Reading a nanobody interface one design at a time

The target is a DUF3781 domain-containing protein from Caldicellulosiruptor, possibly just one domain of it: MKKLTIEFTREEAMYLLGYFTARAMEGYRFDEFEQGIIKKLADKCNVEFVFENGKILQARYKGNLFYCTTPQE

The starting nanobody is: QVQLVESGGGLVQPGGSLRLSCAASGFTFAGYNMAWFRQAPGKEREGVSWLNLLLLSRTYVDSVKDRFTISRHNANNTVYLQMNMLKPEDTAIYYCAAQRVSNFSRDPDDYDYWGQGTQVTVSS

Predicted structure:
């Protein structure tokens, strides 16, 4: 599988991550492929997500825990 | 250019409900944290509710907790503040504000875009 290299600033990466979290706030369930993309972006932004059945339940920023309030249904 | 327009304010009796809307233009995608602030006559502007998009968090000042709910609807670029069980002390001009998602501050001075405000009056 060919890999591409692209440079993003931290601000650009956070902006892109916002597209995914905006969908998460509306209850979107991410498949495994989408979760992989989200995890790559999040790692570079010092954000960690916990997924359950495709939904984000928790977020940590620089180790600080935040409970997500996204709809389950 | 990001522009914010509030609506939904008005006069309501104590115990009533209002839903404020903040229509955003100049973006069709999530790139901003949104917040509601208010300013009562003779008082400083205070934060009411914050929606941090990157962390999926919604927070509220203690005085409105369990009565107000912030929400975001990406399809129409609109942020709402549902206000239930309104009290006379909730009387104020309500403003929506936006900052980039890379910003984590709650300080009003760190919000780049502001609406003109909508008046909420809670009175008998």
């Amino acid at each position: 599988m060919k890999k591409l290299t692209i440079e993003f600033t931290r601000e650009e990466a956070m902006y892109l991550l916002g597209y995914f979290t905006a969908r998460a706030m509306e209850g979107y369930r991410f498949d495994e492929f989408e979760q992989g993309i989200i995890k790559k972006l999040a790692d570079k932004c010092n954000v960690e997500f916990v997924f359950e059945n495709g939904k984000i339940l928790q977020a940590r920023y620089k180790g600080n825990l935040f409970y997500c309030t996204t709809p389950q249904e | 250019q990001v522009q914010l327009v509030e609506s939904g304010g008005g006069l309501v009796q104590p115990g009533g409900s209002l839903r404020l809307s903040c229509a955003a233009s100049g973006f069709t995608f999530a790139g901003y944290n949104m917040a509601w602030f208010r300013q009562a006559p003779g008082k400083e502007r205070e934060g009411v509710s914050w929606l941090n998009l990157l962390l999926l968090s919604r927070t509220y000042v203690d005085s409105v907790k369990d009565r107000f709910t912030i929400s975001r609807h990406n399809a129409n670029n609109t942020v709402y503040l549902q206000m239930n069980m309104l009290k006379p002390e909730d009387t104020a001009i309500y403003y929506c504000a936006a900052q980039r998602v890379s910003n984590f501050s709650r300080d009003p001075d760190d919000y780049d875009y502001w609406g003109q405000g909508t008046q909420v009056t809670v009175s008998s």

Numbering is sequential along each chain, not by an antibody scheme. The target's site combines a helical face, from Glu11 to Glu26, with strands and loops that include Tyr61, Phe66 and Thr69. The nanobody meets it mainly through CDR2 and CDR3. Every structure and outcome here is a model's prediction, not a laboratory measurement. Each design makes replacements in the baseline, the best nanobody so far.

We begin with Gly31Leu/Phe104Tyr. Gly31, in CDR1, grazes target Tyr15, while Phe104, in CDR3, rests against target Tyr61. Consider this pair, which is predicted to worsen binding. The model cannot place the variant reliably. Added bulk at 31 or the hydroxyl at 104 could be responsible.

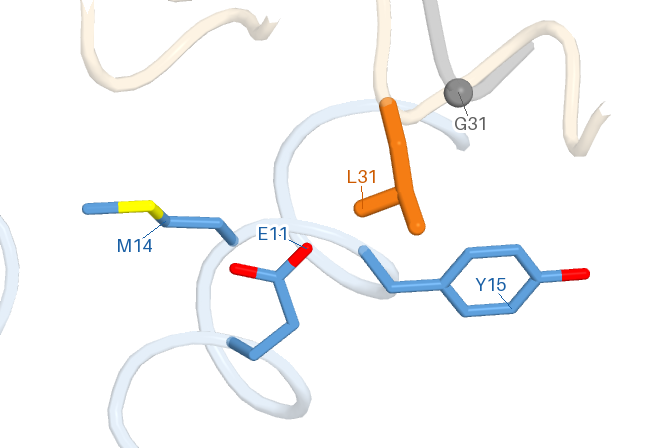
Gly31Leu near target Glu11, Met14 and Tyr15, with old side chains gray, new ones orange and target residues blue in all close-ups. In every panel, a dashed line is a polar contact in that particular model; the description keeps to bonds found in a majority of the models.

Next comes Ala30Lys/Phe104His. Ala30, in CDR1, brushes target Tyr15, Gly18, Tyr19 and Ala22, and Phe104 meets target Tyr61. I'd call this a predicted loser. No dependable binding arrangement emerges. Both replacements bring polar groups to largely nonpolar contacts, a plausible cost.

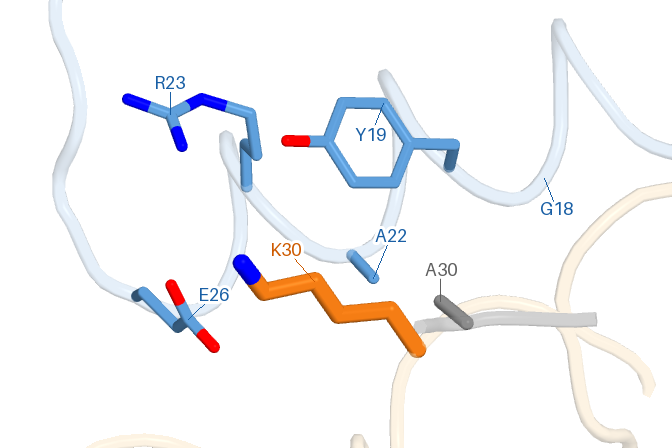
Ala30Lys beside target Tyr19, Ala22 and Arg23.

In Phe29Trp/Leu54Asn/Leu56Ile, CDR1's Phe29 has no lasting target contact. In CDR2, Leu54 touches target Met14 and Leu17, and Leu56 nestles among target Thr21, Ala24, Met25, Ile56 and Cys68. The variant's affinity is estimated to be lower than the baseline's. Its placement is uncertain. An amide at 54 may suit its greasy neighbors poorly, though the other replacements could also contribute.

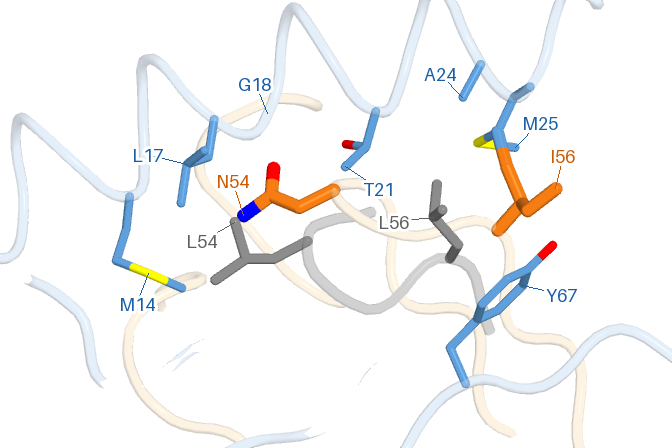
Leu56Ile and Leu54Asn near target Met14, Leu17, Thr21 and Met25.

Ser57Thr changes a CDR2 residue that skims target Met25. With this replacement, the modelled interaction is undisturbed. Threonine reaches target Phe66, but the contact apparently adds too little, and the baseline stays.

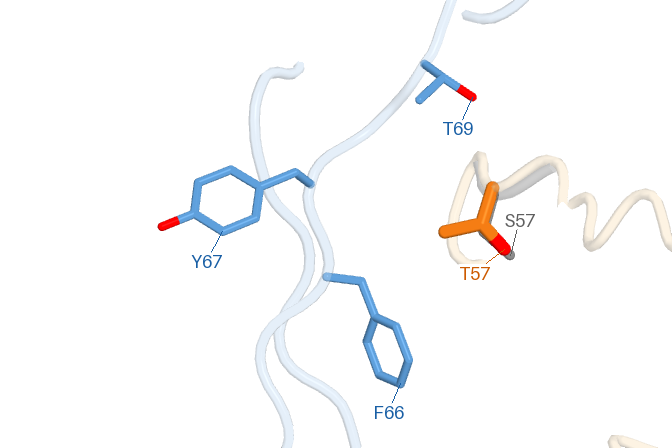
Ser57Thr beside target Phe66, Tyr67 and Thr69.

Ala30Leu/Gly31Ser/Phe104Leu alters two light contacts with the target's helical face and the ring against target Tyr61. The predicted verdict is neutral. Leu30 settles on target Tyr19 and Ala22, and Leu104 keeps target Tyr61. However, framework Asn74 loses its hydrogen bonds to target Ala22 and Glu26, so gains and losses may cancel. Nothing is carried forward.

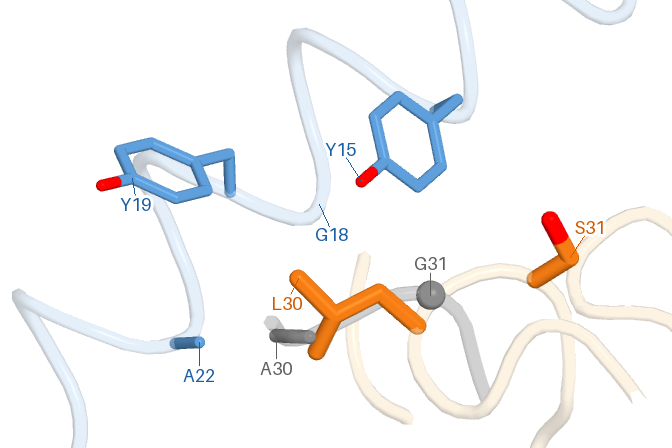
Ala30Leu and Gly31Ser against target Tyr15, Gly18, Tyr19 and Ala22.

Phe104Met alone replaces the ring against target Tyr61. It seems to leave predicted affinity intact. Methionine makes the same contact, suggesting that aromaticity is dispensable in this setting. The baseline keeps Phe104.

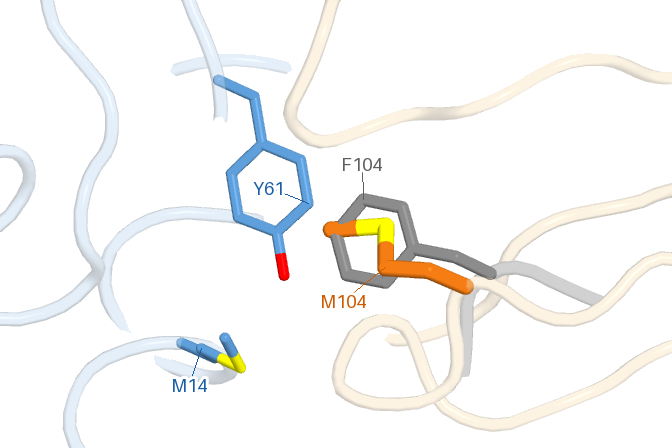
Phe104Met near target Met14 and Tyr61.

Arg58Gly removes a CDR2 side chain that hydrogen-bonds to target Thr69, including its backbone. Consider this replacement, which is expected to weaken binding. The model finds no convincing placement. Losing those bonds and loosening the backbone probably removes an anchor.

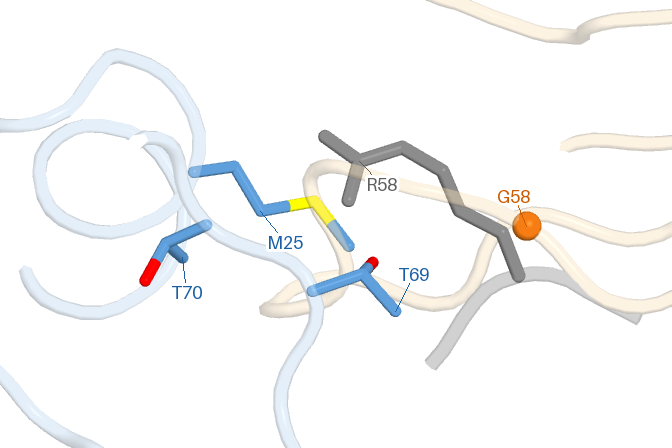
Arg58Gly, laid onto the baseline's pose, near target Met25, Thr69 and Thr70.

Leu55Pro changes the CDR2 residue lying against target Tyr61 and Phe66. I'd call it a loser for predicted binding. The complex is no longer modelled with confidence. Proline restricts the backbone and lacks an amide hydrogen, so it may distort the loop.

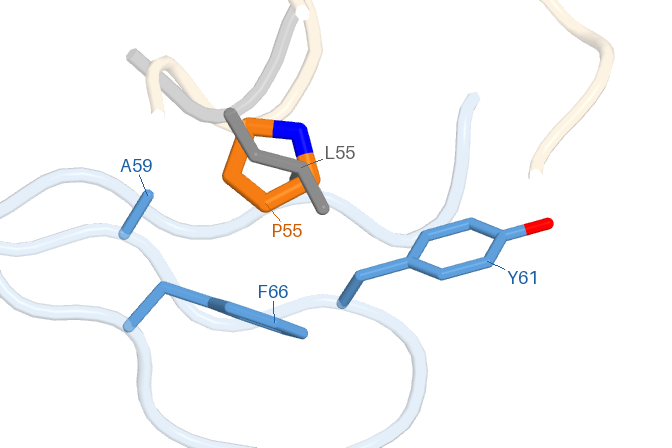
Leu55Pro, laid onto the baseline's pose, near target Ala59, Tyr61 and Phe66.

Ala30Leu/Leu55Val pairs the alanine skimming the target's helical face with the leucine on target Tyr61 and Phe66. Affinity is estimated to be higher than the baseline's, and both replacements are kept. Leu30 contacts target Tyr19 and Val55 retains target Phe66. Nearby, binder Leu56 trades target Cys68 for Tyr67, and binder Arg58 gains target Met25. The shorter valine may let CDR2 settle differently, but neither replacement is isolated.

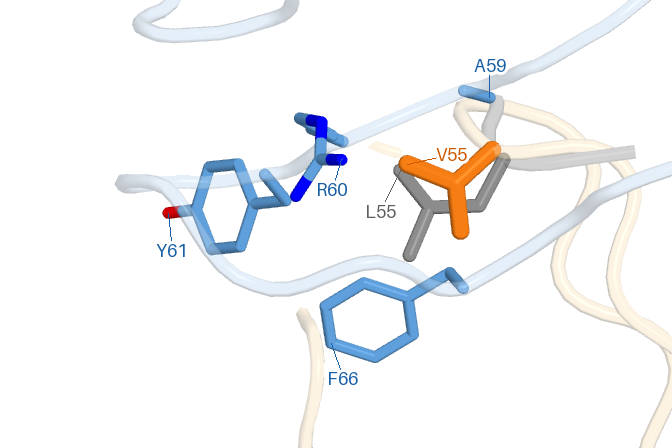
Leu55Val beside target Ala59, Tyr61 and Phe66.

Leu54Met changes a residue now touching target Met14, Leu17 and Val47. Due to this replacement, the predicted interaction is undermined. No reliable pose results. Methionine is also hydrophobic, so leucine's branched shape probably matters here.

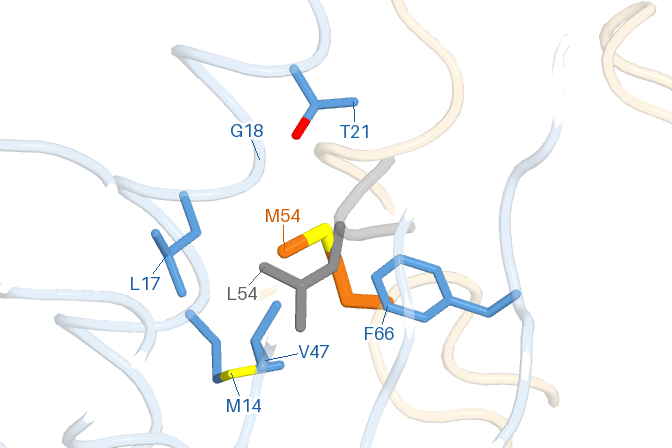
Leu54Met among target Met14, Leu17, Val47 and Phe66.

Ser102Gly trims a CDR3 residue pressed against target Glu11 and Met14. The computed verdict is a gain, and Gly102 joins the baseline. Glycine only grazes target Met14, but binder Leu53, Leu54 and Val101 gain contacts with target Thr21, Tyr61 and Tyr15, respectively. Removing a side chain may let its neighbors approach more closely.

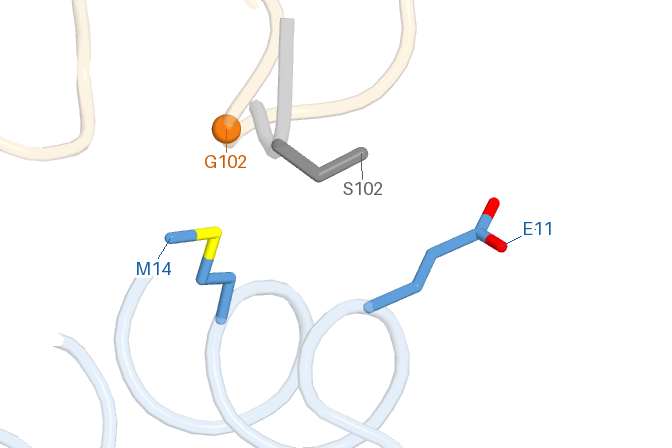
Ser102Gly beside target Glu11 and Met14.

Phe104Leu alone replaces a ring that now spans target Tyr61 and Phe66. It seems to diminish predicted affinity. Leucine holds only Tyr61, while binder Leu53 and Leu54 lose some helix contacts. In this background, the smaller side chain apparently cannot bridge both rings.

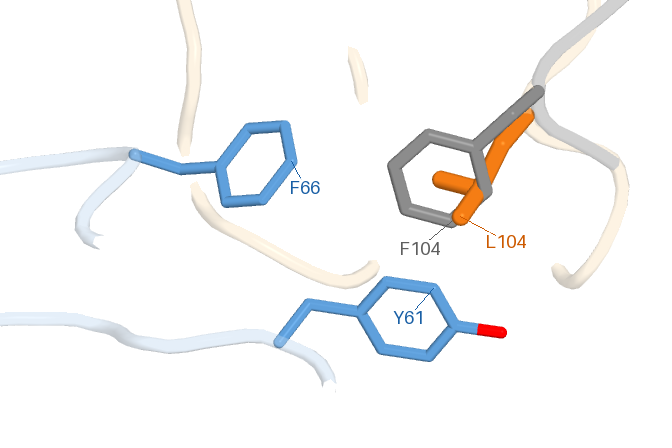
Phe104Leu beside target Tyr61 and Phe66.

In Gly31Ser/Ser57Thr, Gly31 lightly touches target Tyr15 and Tyr19, and Ser57 brushes target Phe66. Consider this combination, which is predicted to worsen binding greatly. The model offers no trustworthy pose. Each replacement appeared earlier in a neutral design, and the contacts do not explain the drop.

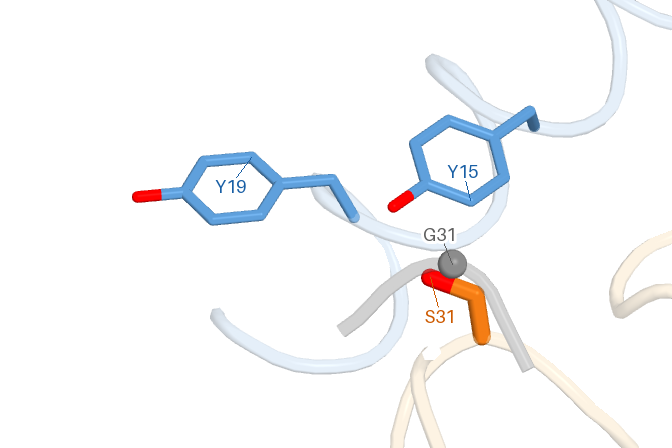
Gly31Ser near target Tyr15 and Tyr19.

Ser57Thr/Phe104Leu/Arg106Tyr changes the serine near target Phe66, the ring on target Tyr61 and Phe66, and a CDR3 arginine without a steady target partner. I'd call it a predicted winner, and all three enter the baseline. Thr57 meets target Phe66, Leu104 spans target Tyr61, Lys62 and Phe66, and Val55 adds target Ala59 and Tyr61, although some helix contacts lapse. Tyr106 makes no steady contact. Since Phe104Leu alone lost ground, the gain seems to need one or both of its companions.

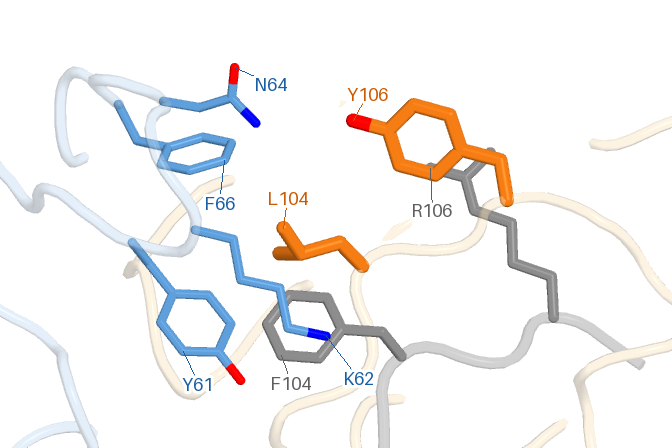
Phe104Leu and Arg106Tyr near target Tyr61, Lys62, Asn64 and Phe66.

Thr28Leu/Leu56Asn alters a CDR1 contact with target Tyr15 and the leucine surrounded by target Thr21, Ala24, Met25, Phe49, Ile56 and Cys68. That leucine's backbone also hydrogen-bonds to target Thr69. Affinity is estimated to be far lower than the baseline's. The pose becomes unreliable. Burying an amide in this mostly nonpolar pocket is the likelier cause, though Leu28 may contribute.

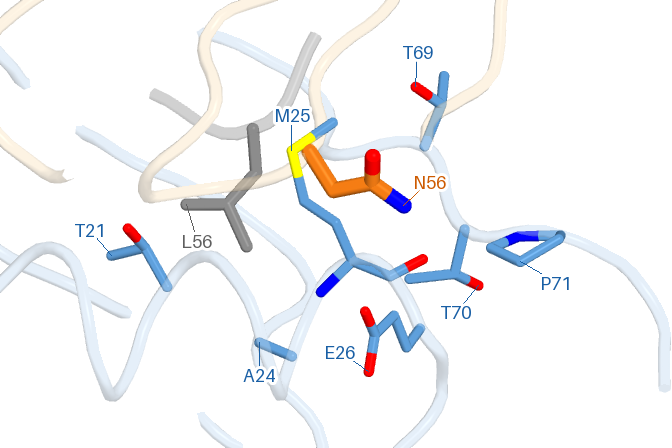
Leu56Asn, laid onto the baseline's pose, near target Thr21, Ala24, Met25 and Thr69.

Thr28Pro/Gly31Ser changes two residues facing target Tyr15, the threonine firmly and the glycine faintly. Due to the pair, the modelled interaction is reinforced, and both are carried forward. The contacts are essentially unchanged and do not explain the gain. A stiffer CDR1 is one possibility.

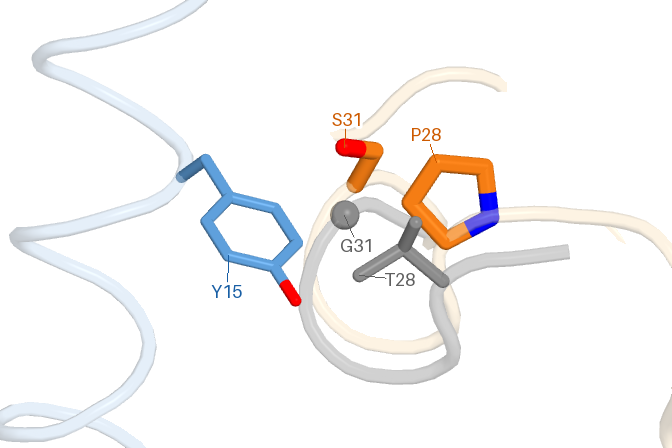
Thr28Pro and Gly31Ser beside target Tyr15.

In Val55Leu/Arg100Ser, Val55 lies against target Ala59, Tyr61 and Phe66. CDR3's Arg100, which began in a salt bridge with target Glu11, now only skims it. The predicted verdict is a large loss. Leu55 misses target Ala59, Ser100 finds no steady partner, and binder Leu56, Thr57 and Leu104 lose target Phe49, Phe66 and Lys62, respectively. Leucine may push CDR2 outward, but the lost charge could matter too.

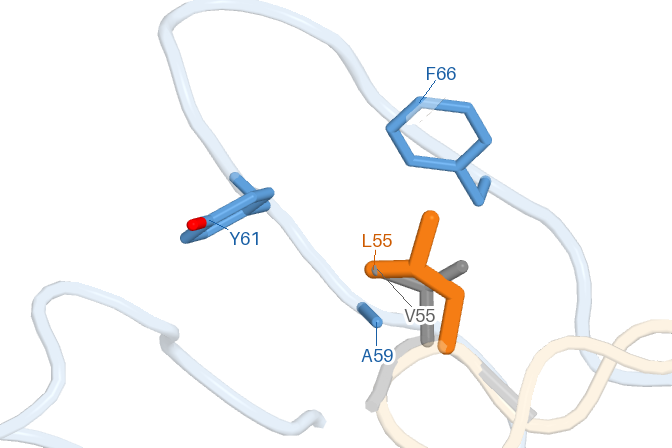
Val55Leu beside target Ala59, Tyr61 and Phe66.

Pro28Gly/Leu54Phe replaces the proline on target Tyr15 and the leucine against target Met14 and Tyr61. The pair seems to diminish predicted affinity sharply. The model cannot settle on a placement. Glycine may loosen CDR1, and phenylalanine may be too bulky for leucine's niche.

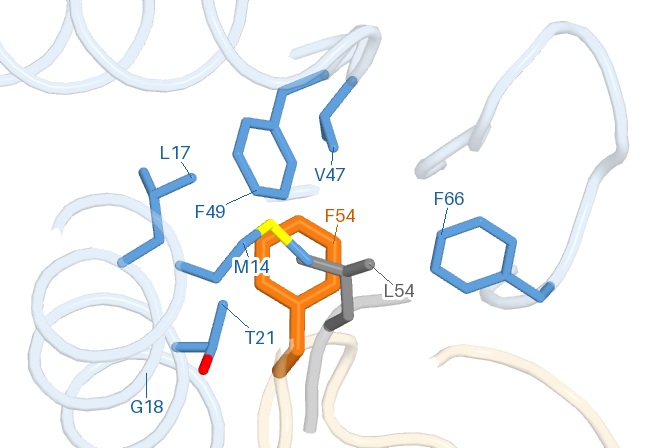
Leu54Phe among target Met14, Leu17, Val47 and Phe66.

The best design overall carries Thr28Pro/Ala30Leu/Gly31Ser/Leu55Val/Ser57Thr/Ser102Gly/Phe104Leu/Arg106Tyr. It is predicted to bind far better than the start, with moderate confidence in the interface. Its sequence is: QVQLVESGGGLVQPGGSLRLSCAASGFPFLSYNMAWFRQAPGKEREGVSWLNLLVLTRTYVDSVKDRFTISRHNANNTVYLQMNMLKPEDTAIYYCAAQRVGNLSYDPDDYDYWGQGTQVTVSS

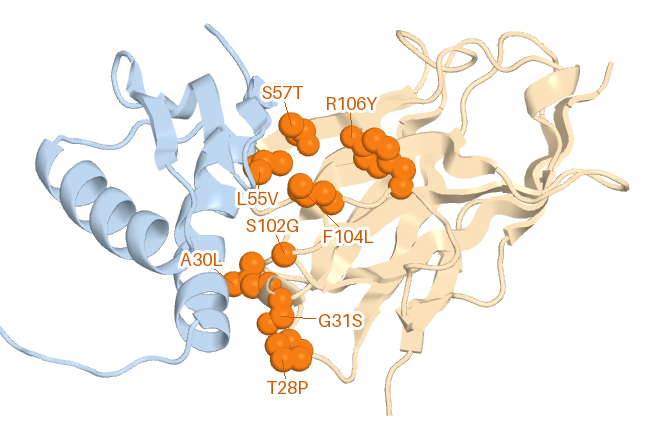
The final complex, with the target pale blue, the binder pale orange and side chains that differ from the start as orange spheres.

For this target, the predictions favor a mostly nonpolar surface centered on CDR2. Leucine at 56 fills the pocket around target Met25, Phe49 and Ile56, and leucines at 51, 53 and 54 cover the helical face. Arginine at 58 supplies hydrogen bonds to target Thr69. Valine at 55, threonine at 57 and leucine at 104 are favored together around target Tyr61 and Phe66. Proline at 28 and leucine at 30 cover target Tyr15 and Tyr19. At 102 the predictions favor glycine, whose backbone hydrogen-bonds to target Tyr61 in the final model.

They disfavor methionine at 54, proline at 55 and glycine at 58, each tested alone. Combined replacements also caution against asparagine at 54 or 56, phenylalanine at 54, lysine at 30 and polar rings at 104. Gly31Ser, Ser57Thr and Phe104Leu each appear in winning, neutral and losing designs, so they are best judged with the replacements around them.